Biochemist: The target is an Lrp/AsnC family transcriptional regulator from the TACK group, possibly a single domain of it: MKSEKTVSAYVLITCDKGTEESVIEEIRHVDYVKEVQETFGAYNIIAKLVSRKAELIKKAISWQMRKISNVKSTLLLMEV

The starting binder is a nanobody: QVQLVESGGGLVQAGASLRLSCAASGSMINVIIVGMGWYRQAPGKQRELVAAIIVVNSVTNYADSVKGRFTISRDRAKNMVYLQMNSLKPEDTAVYYCNFLLIDNGHIADSWGQGTQVTVSS

Predicted starting complex, target first:
Amino acid sequence: MKSEKTVSAYVLITCDKGTEESVIEEIRHVDYVKEVQETFGAYNIIAKLVSRKAELIKKAISWQMRKISNVKSTLLLMEV
Amino acid sequence: QVQLVESGGGLVQAGASLRLSCAASGSMINVIIVGMGWYRQAPGKQRELVAAIIVVNSVTNYADSVKGRFTISRDRAKNMVYLQMNSLKPEDTAVYYCNFLLIDNGHIADSWGQGTQVTVSS
């Protein structure tokens, strides 16, 4: 059995008011997303992404997550 | 498990000030604090955001009803968050809760305090 190294990233997302549930459901389908939930404060949603390469996570954010209707901004918190 | 305790509430007259404090306790091993905030709930109303701060960039957010009167701040060394409440109005009467947004052993999690009562009489 082969152990493989992965990278985790956490992203804060703002979206249009009242669209949180629909945006969360779309975020669940973005590549590498493992956790997503509504949050309170300056950002509406936080998501966890896991992949073998940080580059793939960054592409999923820029090409998939940011293309979701009603997503206004994303902030990458950290990669682990 | 991270536990939060609020303090500093009480009964005051309109126009007075109060300072709320929230202290985190419990194991902080493998815990990253992402954000801290204050929420309030008056009887028969929904809980609402009062103020929040994102740790990584110190960006703050305030409810419109408290802008210019309330200030959120934090003590990085002690994992504490504060709410300075000036020019209090009867409308500010509520139970105030602190909330931390966490990454706990790699998982997104919330921690909530039990609340502290603030009562502002006219």

Where do they meet?

Structural biologist: The structures and binding effects here all come from computation, not measurement. Numbering is sequential along each chain, with no antibody scheme. The nanobody's CDR3 lies against strands carrying target Y10, E35, Q37, I46 and K48. Its CDR2 and framework cover target L12 and the loop from F40 to Y43.

Biochemist: What affinity change is expected from I to Y at position 54 with N to D at 57?

Structural biologist: A predicted increase, so this mutant becomes the parent sequence. In CDR2, Y54 keeps isoleucine's packing against target L12 and Y43, adds F40, and hydrogen-bonds to T39 and the F40 backbone. D57 hydrogen-bonds to target Y43, which asparagine only grazes. Either mutation could be responsible.

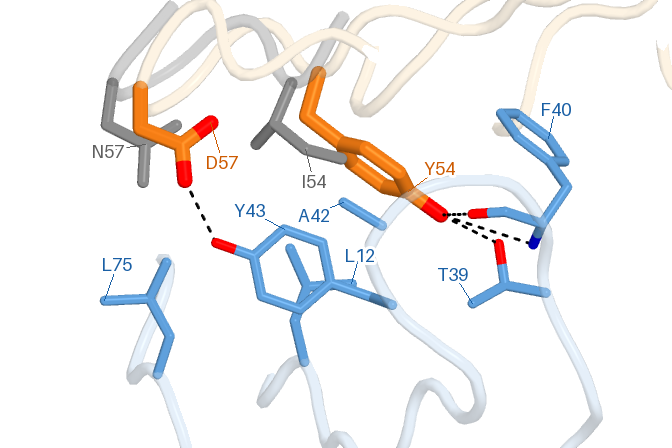
I54Y and N57D near target L12, T39, F40 and Y43, with old side chains gray, new ones orange and target residues blue. Here and below, any dashes link polar atoms that lie close in one sampled model; the text follows the consensus of the predictions, so the two can differ.

Biochemist: Would G to T at position 35 with Y to L at 54 make a stronger or weaker candidate?

Structural biologist: Far weaker, by prediction. In CDR1, T35 loses glycine's faint touch on target F40. L54 retains only target L12, so the lost ring packing and hydrogen bonds may be the cause.

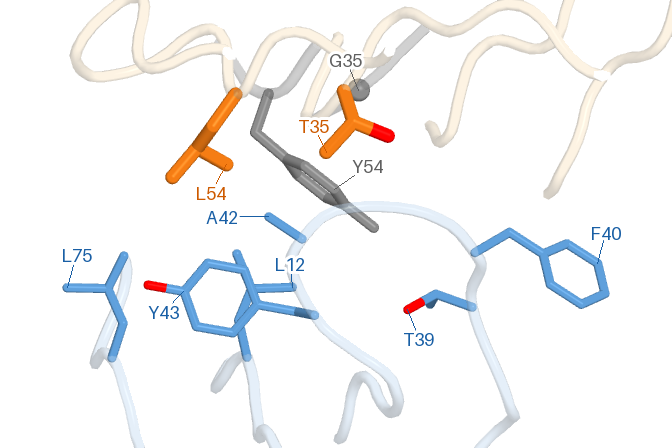
Y54L and G35T near target L12, T39, F40 and Y43.

Biochemist: Would G to R at position 37 disrupt binding?

Structural biologist: Yes, predicted binding is badly disrupted. This CDR1 glycine just brushes target F40. Arginine hydrogen-bonds to that residue's backbone, but binder L49 and A52 come off F40, and Y54 loses its bond to target T39. The long side chain probably crowds the loop.

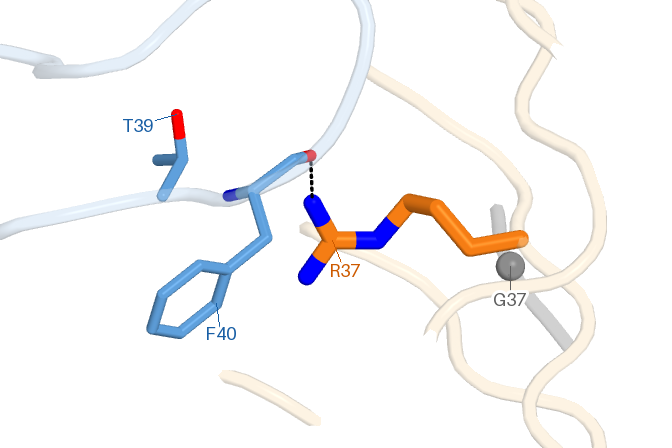
G37R beside target T39 and F40.

Biochemist: How should affinity change with G to E at position 35 and D to G at 57?

Structural biologist: A large decrease is predicted. The new glutamate rests against target F40, but binder Y54 and L101 lose that ring, and Y54 its bond to target T39. G57 also gives up the hydrogen bond to target Y43.

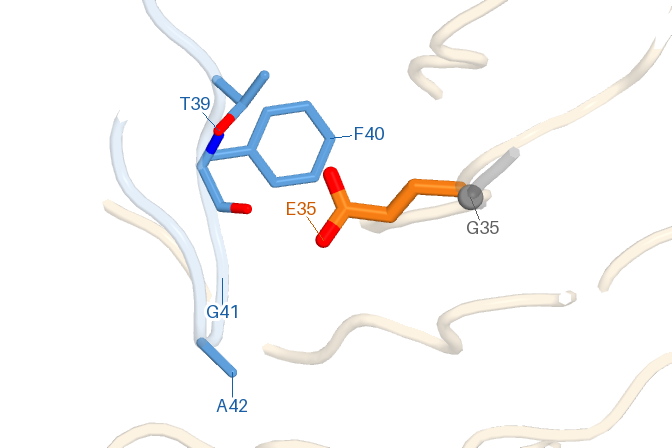
G35E beside target T39, F40, G41 and A42.

Biochemist: Is a mutant with Y to I at position 54 and V to A at 59 stronger or weaker?

Structural biologist: Much weaker, the predictions suggest. Of tyrosine's partners, I54 keeps only target Y43, while the shorter A59, also in CDR2, no longer reaches target A42. Both mutations thin the cover over the target loop.

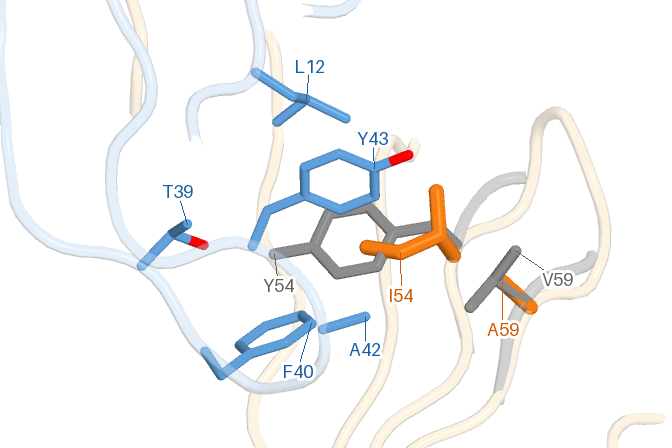
Y54I and V59A near target L12, F40, A42 and Y43.

Biochemist: Would Y to K at position 54 with L to F at 101 disturb binding?

Structural biologist: Yes, severely in the predictions. In the parent sequence, Y54 grips the target loop and CDR3's L101 sits against target F40 and I46. The mutant cannot be placed reliably, so there are no new contacts to interpret.

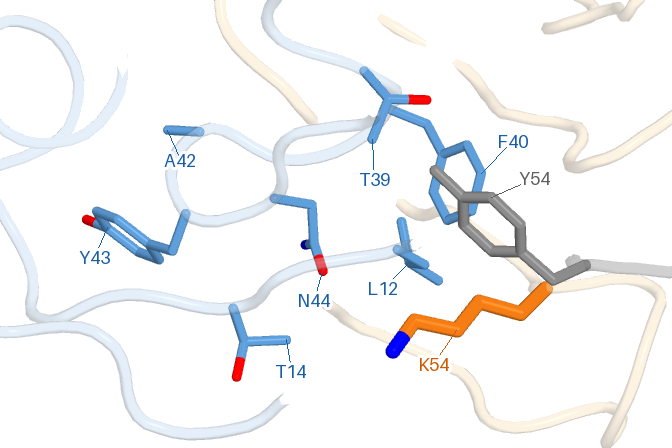
Y54K with target L12, T39, F40 and Y43.

Biochemist: What is the expected effect of Y to F at position 54 with D to S at 57?

Structural biologist: A large drop in computed affinity. F54 still contacts target L12, F40 and Y43 but, lacking the hydroxyl, makes no hydrogen bonds. S57 merely skims target Y43. Ring packing alone seems insufficient, though the mutations' effects cannot be separated.

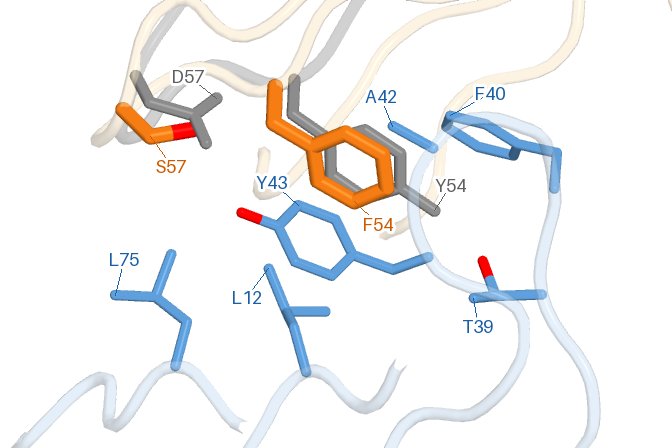
Y54F and D57S near target L12, T39, F40 and Y43.

Biochemist: Does Y to I at position 54 with H to N at 107 strengthen or weaken the candidate?

Structural biologist: It greatly weakens modelled binding. I54 holds target L12 and Y43 but lets go of T39 and F40. In CDR3, histidine packs against and hydrogen-bonds to target E35, whereas asparagine makes only glancing contacts.

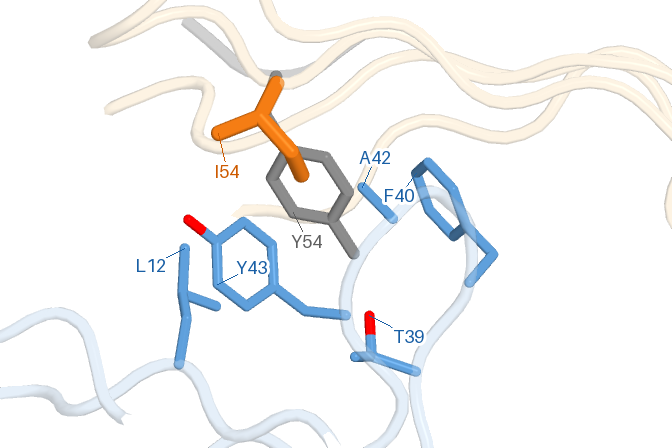
Y54I beside target L12, T39, F40 and Y43.

Biochemist: Would N to K at position 61 with G to T at 106 disrupt binding?

Structural biologist: Yes, predicted binding suffers heavily. K61 in CDR2 still meets target G41. T106 in CDR3 preserves glycine's backbone hydrogen bonds to target Y10 and K48 and adds a bond to K48. The contacts don't explain the loss.

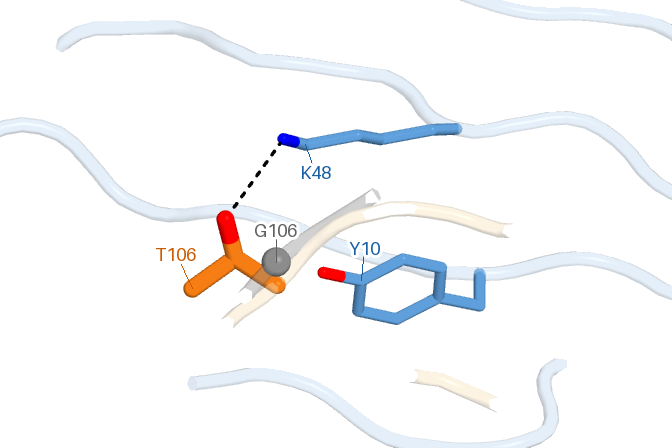
G106T beside target Y10 and K48.

Biochemist: What happens to affinity with Y to I at position 54 and D to I at 104?

Structural biologist: It is expected to fall steeply. Position 104 in CDR3 has no lasting target contact with either side chain. I54 again lacks tyrosine's hold on target T39 and F40, which seems the likelier cause.

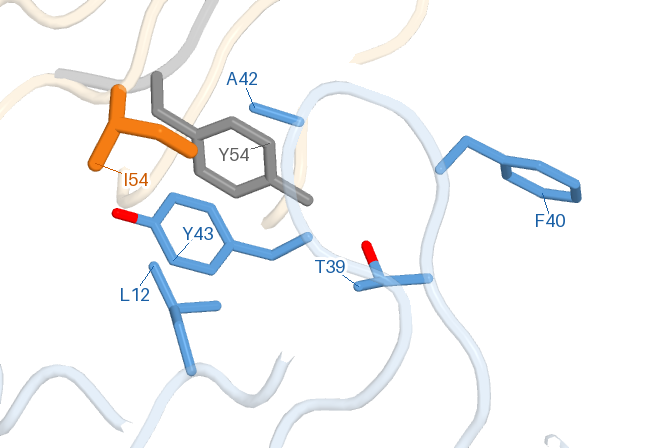
Y54I with target T39, F40, A42 and Y43.

Biochemist: And N to G at position 30 with Y to I at 54, stronger or weaker?

Structural biologist: Far weaker, as modelled. Position 30 in CDR1 makes no stable contact before or after, and I54 engages only target Y43. Binder Y39 gains target F40 and binder N61 bonds to the target G41 backbone, apparently without compensating.

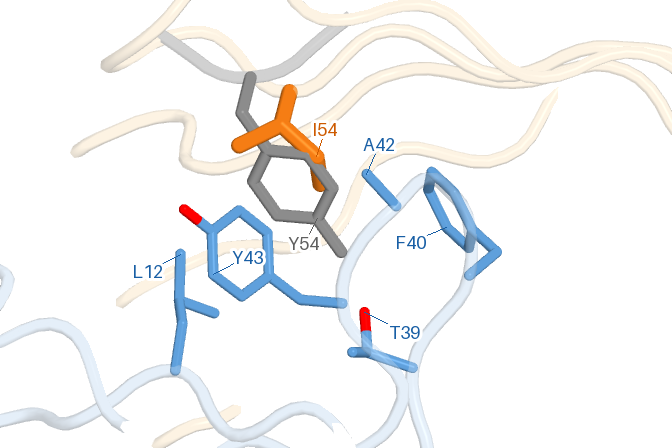
Y54I near target L12, F40 and Y43.

Biochemist: Would D to N at position 110 disrupt binding?

Structural biologist: No, it enhances predicted binding, and this mutant becomes the parent sequence. Both side chains at this CDR3 position hydrogen-bond to target Q37, so the contacts don't account for the gain. A neutral amide may cost less to shield from water than a charged carboxylate.

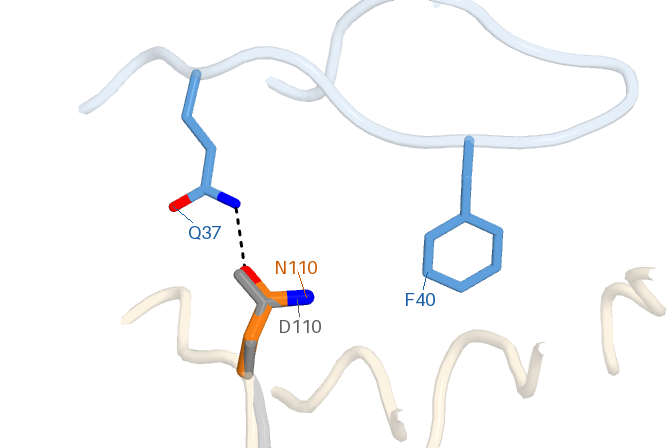
D110N beside target Q37 and F40.

Biochemist: What affinity change is expected for I to Y at position 32?

Structural biologist: None to speak of in the predictions, so I32 stays. In the parent sequence this CDR1 residue has no settled contact. Tyrosine reaches target M78, but packing at that edge of the site seems to add little.

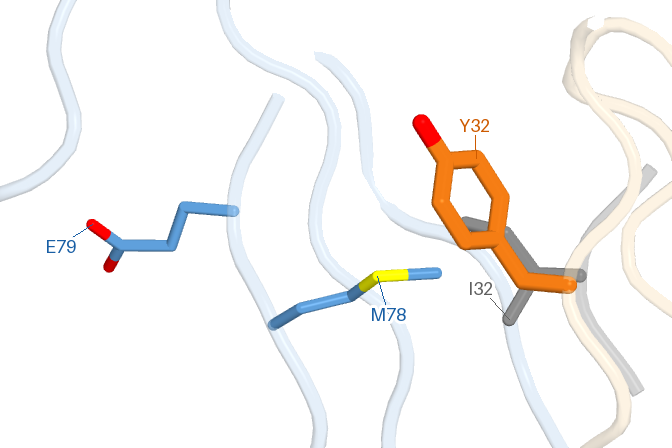
I32Y beside target M78 and E79.

Biochemist: Would G to R at position 37 with Y to N at 54 give a stronger or weaker binder?

Structural biologist: A much weaker one is predicted, with no trustworthy bound arrangement. The mutant puts bulk where glycine lies close to target F40 and removes the tyrosine ring that meets the same residue. Either change might unseat the loop.

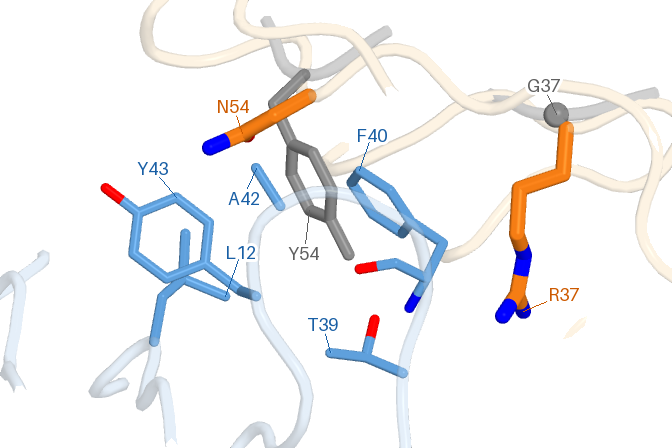
Y54N and G37R with target L12, T39, F40 and Y43.

Biochemist: Does I to F at position 108 interfere with binding?

Structural biologist: Yes, computed binding falls sharply. I108 in CDR3 nestles among target Y10, Q37, I46, A47 and K48, its backbone bonded to target E35. Phenylalanine keeps all this and adds packing against E35, but binder N110 loses its bond to target Q37. The larger ring may fit poorly, although the contacts alone don't establish that.

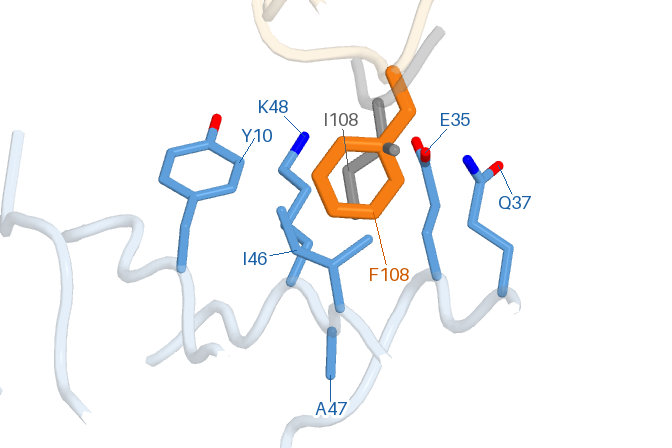
I108F among target Y10, E35, Q37, I46, A47 and K48.

Biochemist: How is affinity expected to respond to N to L at position 99?

Structural biologist: Predicted affinity is about the same, and N99 is retained. Leucine at this CDR3 position turns a slight touch on target F40 into packing, while binder N110 loses its bond to target Q37. The effects may cancel, or both be small. That also suggests losing this bond doesn't fully explain the result with F108.

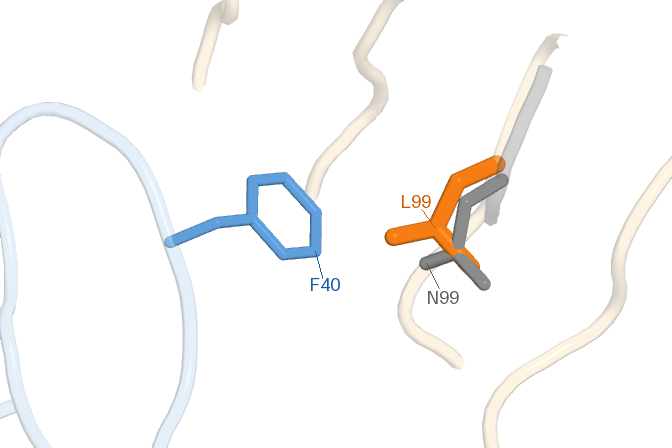
N99L beside target F40.

Biochemist: Is the candidate stronger or weaker with L to E at position 101 and N to V at 110?

Structural biologist: Far weaker by prediction, and its placement on the target is uncertain. Glutamate would bring a charge to where leucine meets the hydrophobic target residues F40 and I46, and valine's side chain cannot hydrogen-bond to target Q37. Both are plausible causes.

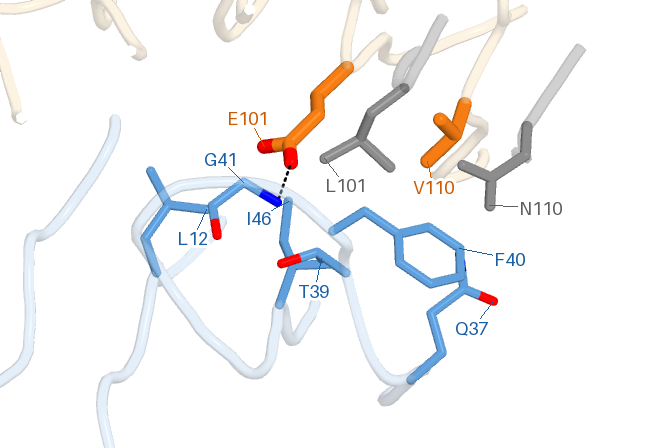
L101E and N110V with target Q37, F40 and I46.

Biochemist: Which design comes out best overall?

Structural biologist: The one carrying I to Y at position 54, N to D at 57 and D to N at 110. Its predicted binding is far better than the starting nanobody's, and its interface is modelled with confidence. Its sequence is: QVQLVESGGGLVQAGASLRLSCAASGSMINVIIVGMGWYRQAPGKQRELVAAIYVVDSVTNYADSVKGRFTISRDRAKNMVYLQMNSLKPEDTAVYYCNFLLIDNGHIANSWGQGTQVTVSS

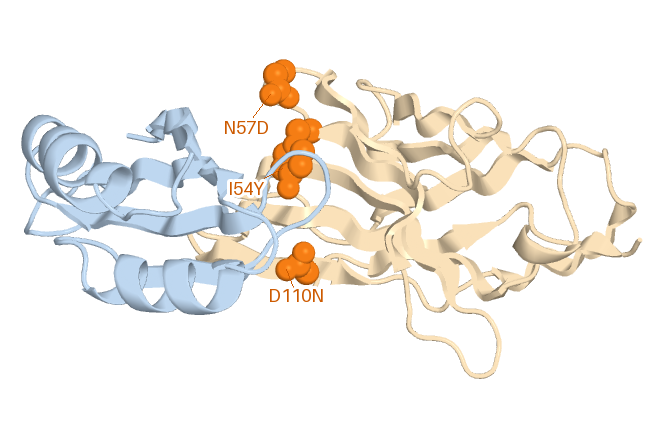
The whole final complex, with the target pale blue, the binder pale orange and side chains that differ from the start as orange spheres.

Biochemist: So what does this target want from a binder?

Structural biologist: At the target loop, the predictions favor tyrosine at binder position 54, with a ring for target L12, F40 and Y43 and a hydroxyl for T39 and the F40 backbone. It is paired with binder D57, which bonds to target Y43. Binder Y39, L49, A52 and L101 give target F40 a largely hydrophobic surround.

Along the strands, they favor isoleucine over phenylalanine at binder position 108, and neutral asparagine over aspartate at 110, facing target Q37. The best design also keeps I103 against target Y10, the G106 backbone bonded to target Y10 and K48, and H107 against target E35.

They argue against arginine at binder position 37, where glycine seems to leave room for the loop. Every mutant replacing binder Y54, G35 or L101 also fares much worse, though each carries a second mutation. Extra packing from positions 32 or 99 brings no predicted gain, so preserving the fit around target F40 and the neighbouring hydrogen bonds looks more useful than adding contacts.